# Mutating a minibinder against a YHS domain-containing protein

The starting design was a helical minibinder of 92 residues, modelled with its third and fourth helices against a YHS domain-containing protein from Xanthomonadales. All structures and binding effects here were computed, and only experiments could confirm them.

Target sequence: MTHPNLTRWLGLLLLLSTFTAQAVDEVFSTEDGALRGYDVVAYHTEHKPVLGSAAITHPWNGVTWRFANEANRDRFAADPQRYAPQYGGYCAYGTSRGYKVSTQPEAFAIVDGKLYLNYNTEVQKTWNQDQPTFIQQANQVWQTLEDQPYEKEAK

Starting binder: QEEEELRRAEEFARLFLAILKGRRRGAGREAMREALEEFRKNVNSYKVRLAIDLVEDMLEADEDDEASIDFYIEIFAQMIRRARRELEELRQ

Backbone model:
Amino acid sequence: MTHPNLTRWLGLLLLLSTFTAQAVDEVFSTEDGALRGYDVVAYHTEHKPVLGSAAITHPWNGVTWRFANEANRDRFAADPQRYAPQYGGYCAYGTSRGYKVSTQPEAFAIVDGKLYLNYNTEVQKTWNQDQPTFIQQANQVWQTLEDQPYEKEAK
Amino acid sequence: QEEEELRRAEEFARLFLAILKGRRRGAGREAMREALEEFRKNVNSYKVRLAIDLVEDMLEADEDDEASIDFYIEIFAQMIRRARRELEELRQ
């Protein structure tokens, strides 16, 4: 039951599989770079959203990250995983439900040293009602969601 | 089977998206509960189960959480786009 064309297509599919491992929106980004251009290190050090500068950047994980100062840029460059948001900076609640959804800078939390972002502050209220459960669920989902394209939001 | 599950997920998402887009705050919650009951009776798809969980979360949210309706609209829109893309892939 094997077809000669099927054997050649399987070989092509294997080659295409290696090419499909290209970055597929792992990090939430906009025209202003990762996380709408907000300084990811400042979330950890200043506990508030701080807008980064287009002049102070570091490329990482397929996108451009902006920083408010060179010290923060250098901190990130030295250890990006330490500061990078969970779930690529997509909505933590949305991730727990299987979907990449945008986030707003003000809807953030640092939990056990990790940065979580949410769609807006109202969705963050829902997430806050049971952070351990939503984090556990999102950690499981992210293993497969990470490689899925971001379905850019209409509007 | 897999194609049928995708079509059901799309049908579910289109129904709830239409309900959310076509109503005032709070007015469509009873319609959503009625639609949920219908889909619960015949759920044998993980994708439909996830969609049901999302609607249940929304219905349990405080009515004052109208600002999160756009979030659920976006999720259902993504469900539709994902189902259509996967259906197209199955046809190849």

On helix 4, the binder's F71 sat among target Y93, G94, V101, Y119 and V123, while I75, Q78, M79 and R82 gathered around target Y99. R81 and R85 formed salt bridges with target E151. From helix 3, L54 and D57 met target R97. Each trial mutated the parent, meaning the best design up to that point.

## Trial 1: D to V at position 70

The binder's D70, on helix 4, only grazed target Y119. With valine there, predicted binding fell below the parent's. V70 packed against Y119, but the pose shifted, and binder L54 and D57 lost their hold on target R97 and Y93. The local gain probably cost more elsewhere.

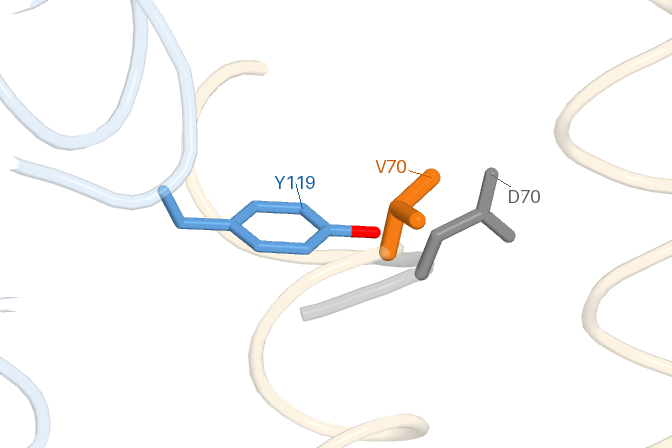
D to V at position 70 beside target Y119, with the old side chain gray, the new one orange and target residues blue. These views use one predicted model apiece and draw its polar contacts as dashes; the description keeps to bonds found in a majority of the models.

## Trial 2: R to M at position 82

R82, further along helix 4, hydrogen-bonded to the backbone of target G98 and lay against Y99. The methionine variant was predicted to bind worse than the parent. M82 made no lasting contact, and binder Q78 lost its contacts with target Y99 and K100. Methionine cannot replace arginine's hydrogen bond, which may have helped hold this stretch in place.

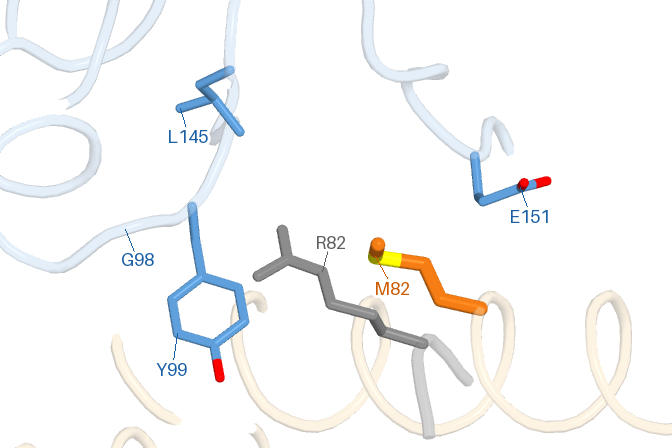
R to M at position 82, with target G98, Y99, L145 and E151.

## Trial 3: A to E at position 67

A67, early in helix 4, made a backbone hydrogen bond to target N120 and touched E122. Glutamate was flagged as probably tighter in the model, and this variant became the parent. The backbone bond remained, and binder D57 gained packing against target Y93. Since E67 also put a negative charge near target E122, the local contacts do not explain the gain.

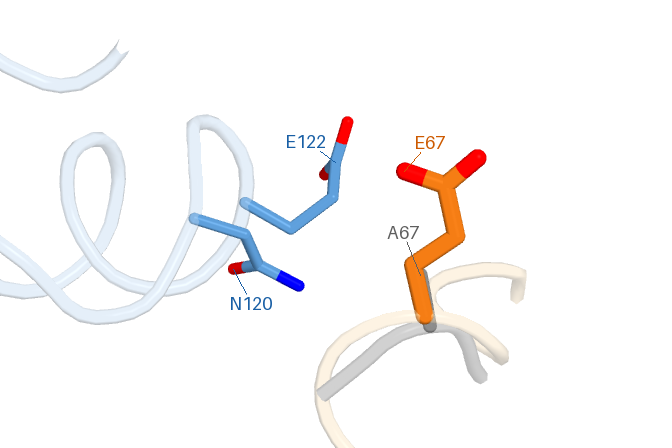
A to E at position 67, with target N120 and E122.

## Trial 4: D to E at position 70

This mutation lengthened the acidic side chain that brushed target Y119. Predicted affinity declined from the parent's. E70 hardly reached Y119 either, so the contacts offered no explanation.

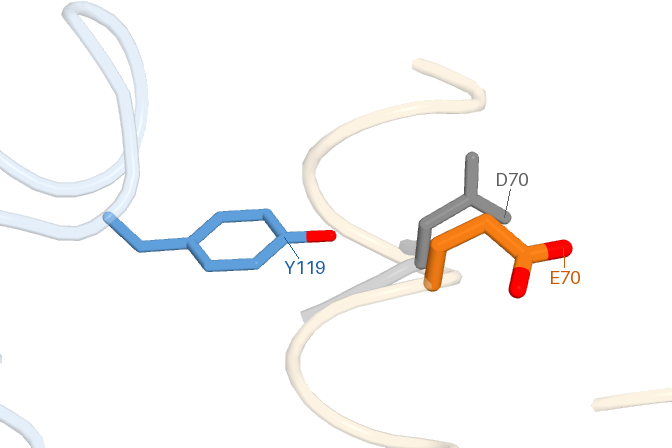
D to E at position 70, with target Y119.

## Trial 5: E to R at position 67 and R to F at position 82

The binder's E67 bonded through its backbone to target N120, and R82 engaged G98 and Y99. With both mutations, computed binding dropped far below the parent's. R67 hydrogen-bonded to target T126, but the N120 bond was gone, and F82 found no steady partner. Losing anchors at two distant points on helix 4 may explain the drop.

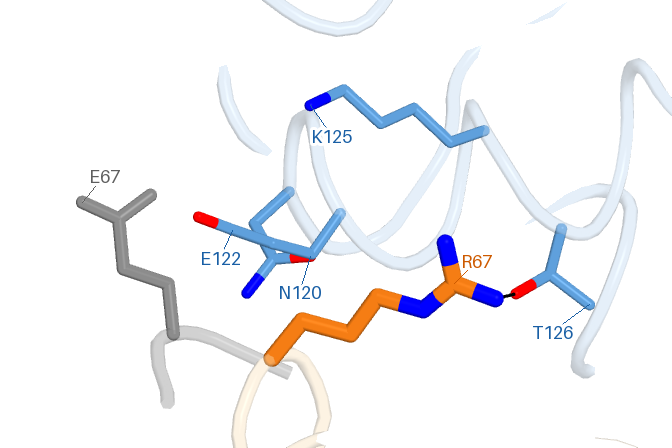
E to R at position 67, with target N120, E122, K125 and T126.

## Trial 6: D to E at position 70 and E to N at position 74

D70 skimmed target Y119, while E74, one helical turn along, pressed against the like-charged target E153. The variant was predicted to be about equivalent to the parent, which was retained. N74 kept the E153 contact without the repulsion, perhaps offsetting the cost that E70 had shown alone.

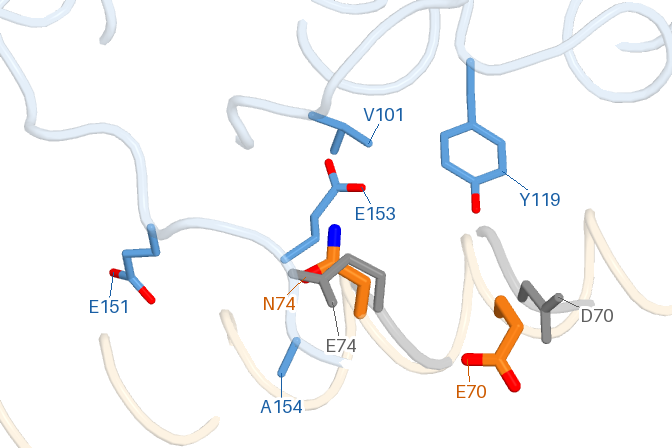
E to N at position 74 and D to E at position 70, with target V101, Y119, E151, E153 and A154.

## Trial 7: I to F at position 75 and A to S at position 77

On helix 4, I75 packed against target Y99 and V101, whereas A77 had no steady contact. The model marked the pair as probably tighter, making this the new parent.

F75 kept both partners and also reached target G94 and R97, while S77 just brushed A154. Binder E74 gained a hydrogen bond to the backbone of target S102, though Q78 lost one to K100. The larger ring plausibly filled the site better, but neither mutation was tested alone.

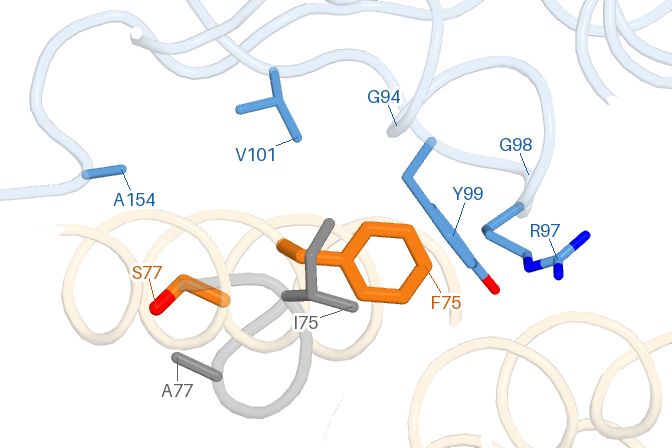
I to F at position 75 and A to S at position 77, with target G94, R97, G98, Y99, V101 and A154.

## Trial 8: L to W at position 54 and E to W at position 74

L54, on helix 3, rested on target R97, and E74 now hydrogen-bonded to target S102 and Y150. Predicted affinity declined steeply from the parent's. The variant could not be placed reliably on the target. Two bulky rings may have crowded the interface, and tryptophan cannot accept hydrogen bonds as glutamate does.

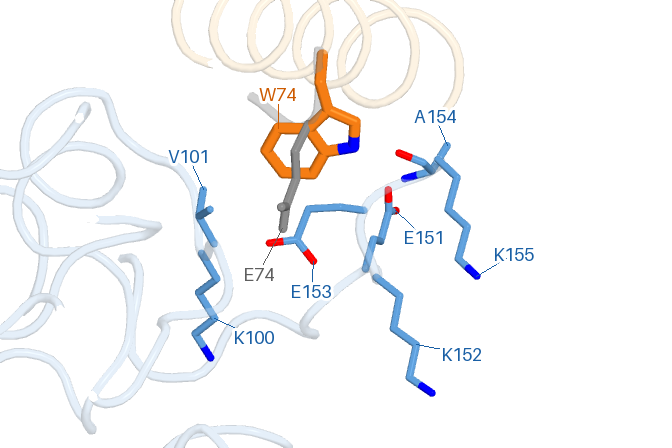
E to W at position 74, with target K100, V101 and E151 through K155.

## Trial 9: A to Q at position 51 and S to P at position 77

A51, on helix 3, lightly touched target R97, as S77 did target A154. Modelled binding was far weaker than the parent's. Q51 hydrogen-bonded to target Y99, but binder E67 lost its N120 bond and F71 came away from G94 and V101. Proline disrupts helical hydrogen bonding, so distortion of helix 4 is a likely, though unisolated, cause.

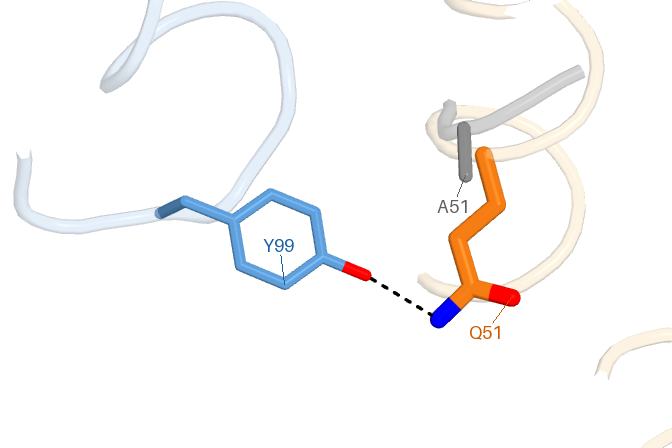
A to Q at position 51, with target Y99.

## Trial 10: R to A at position 82

In this parent, R82 lay against target Y99 and Q148, without its earlier G98 bond. The alanine variant's predicted binding was judged equivalent, and the parent stayed. A82 still touched Y99, although binder Q78 no longer did. The long side chain apparently added little in this setting.

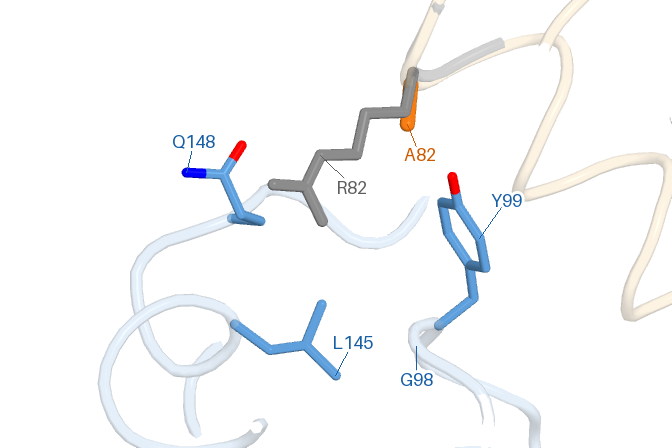
R to A at position 82, with target G98, Y99, L145 and Q148.

## Trial 11: A to L at position 31 and K to Q at position 47

A31, on helix 2, had no steady target contact, and K47, on helix 3, only skirted target Y99. The pair was flagged as a probable tighter binder in the model and became the parent. Q47 packed against Y99, while L31 stayed off the target. Glutamine may suit that ring's surroundings better than charged lysine, but an indirect effect of L31 cannot be excluded.

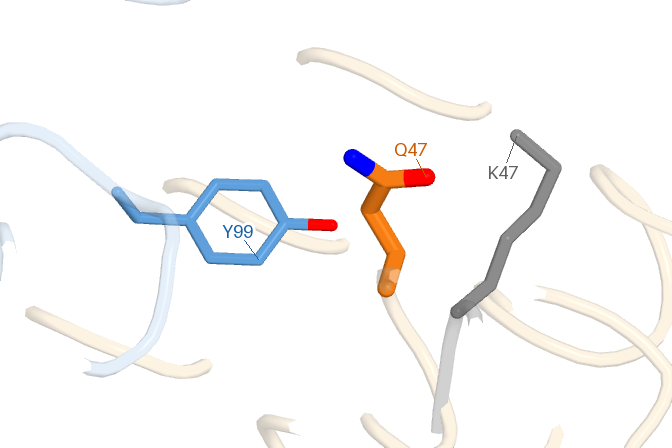
K to Q at position 47, with target Y99.

## Trial 12: L to A at position 54 and D to E at position 70

L54 packed against target R97, and D70 by now did so against Y119. Predicted affinity showed no real departure from the parent's, so neither mutation was kept. Both contacts survived. Binder Y72 gained a hydrogen bond to target Y93 while F75 lost touch with G94, changes that may have balanced.

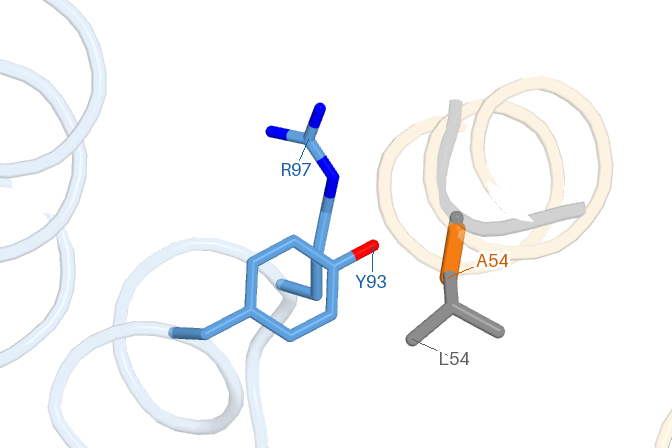
L to A at position 54, with target Y93 and R97.

## Trial 13: R to A at position 82

This mutation was repeated in the newer parent, where R82 still touched target Y99 and Q148. Computed binding went down. A82 retained Y99, and binder Y46 and Q47 gained hydrogen bonds, but D57 lost packing on target Y93, Q78 lost Y99, and R85 lost its bond to Q148. The value of R82 seemed to depend on the surrounding design.

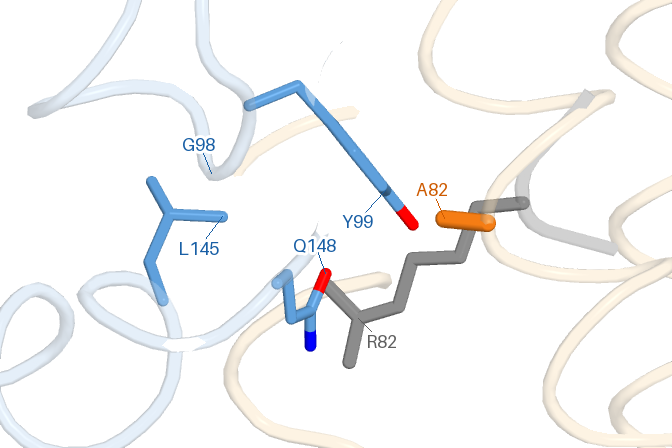
R to A at position 82, with target G98, Y99, L145 and Q148.

## Trial 14: Q to S at position 1

Q1, at the binder's N-terminus, had no lasting target contact. The serine variant was predicted to bind about as well as the parent and was not kept. S1 also stayed clear of the target, and new contacts from binder S77 and R81 to target K152 and E153 brought no evident benefit.

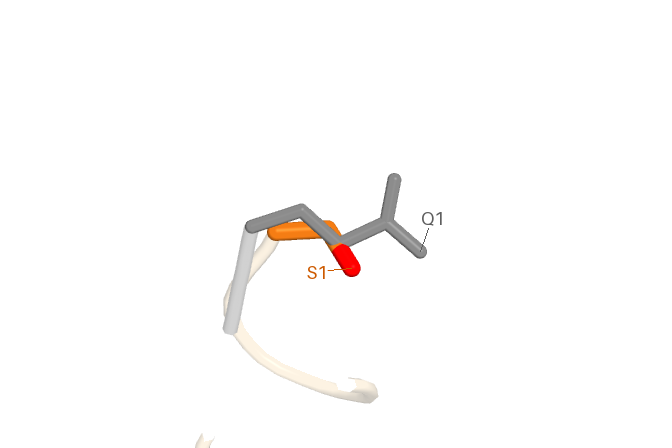
Q to S at position 1, with no target residue near enough to draw.

## Trial 15: D to Q at position 57 and F to V at position 71

D57 hydrogen-bonded to target Y93 and formed a salt bridge with R97, while F71 occupied the patch between Y93, V101, Y119 and V123. The model flagged the variant as probably far looser than the parent. No trustworthy pose emerged. Glutamine cannot form the salt bridge and valine covers much less surface, so either loss, or both, could be responsible.

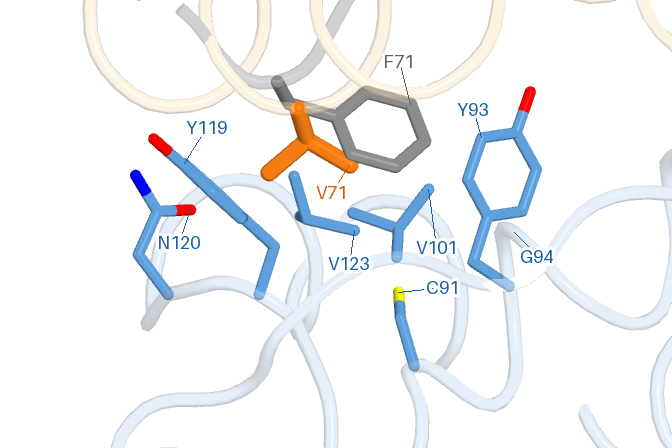
F to V at position 71, with the variant laid onto the parent's pose beside target C91, Y93, G94, V101, Y119, N120 and V123.

## Trial 16: Q to F at position 47 and F to Y at position 71

Q47 lay against target Y99, and F71 sat in its largely hydrophobic patch. Expected affinity showed a large decline from the parent's. F47 touched target G98 and Y99, and Y71 hydrogen-bonded to the G94 backbone, while binder D57 lost packing on Y93. Burying a hydroxyl may have cost more than the bond returned, though F47 could share the blame.

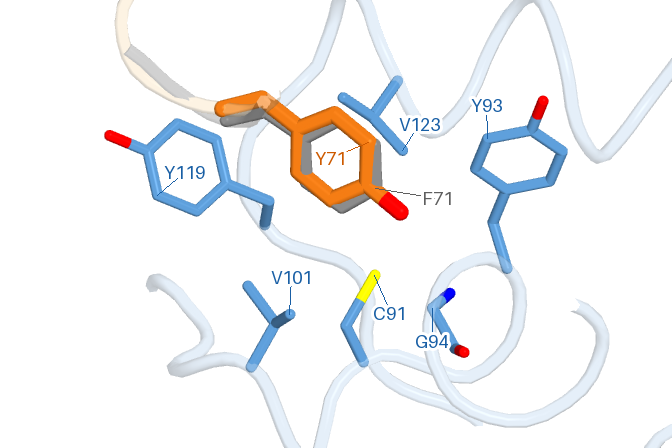
F to Y at position 71, with target C91, Y93, G94, V101, Y119 and V123.

## Trial 17: D to E at position 53

D53, on helix 3, rested against target R97. With glutamate, predicted binding was about level with the parent's, which remained in place. E53 added a salt bridge to R97, perhaps of little value because binder D57 already paired with that charge.

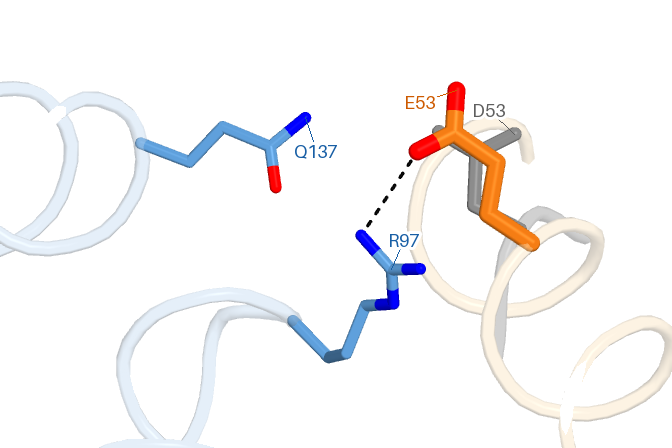
D to E at position 53, with target R97 and Q137.

## The final design

The best design came from trial 11 and carried five mutations: A to L at position 31, K to Q at 47, A to E at 67, I to F at 75 and A to S at 77. It was predicted to bind far better than the start, with a confidently modelled interface.

Final binder: QEEEELRRAEEFARLFLAILKGRRRGAGRELMREALEEFRKNVNSYQVRLAIDLVEDMLEADEDDEESIDFYIEFFSQMIRRARRELEELRQ

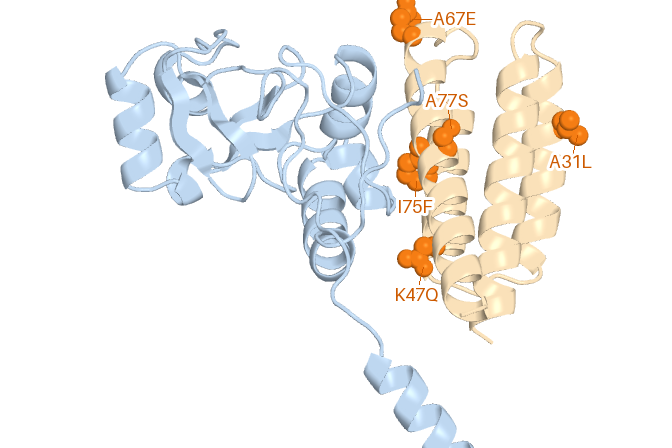
The final complex, with the target pale blue, the binder pale orange and the side chains that differ from the start as orange spheres.

## What this target wants from a binder

The predictions favor an aromatic center, with phenylalanine at binder position 71 among target Y93, V101, Y119 and V123, and another at 75 spanning G94, R97, Y99 and V101. Target Y99 was further covered by binder Q47, Q78, M79 and R82.

Around that center, they favor aspartate at 57 for target Y93 and R97, glutamate at 67 with its backbone bond to N120, and arginine at 82. Glutamate at 74 bonded to target S102 and Y150, although asparagine was tolerated in an earlier pairing. Position 54 accepted a smaller residue, and 53 a longer acid.

The predictions discourage valine at 70 and methionine at 82. From paired mutations, and so less certainly, they also discourage valine or tyrosine at 71, losing the charge at 57, tryptophans at 54 and 74, and proline within helix 4. A new contact often brought no predicted gain, especially when established ones were lost.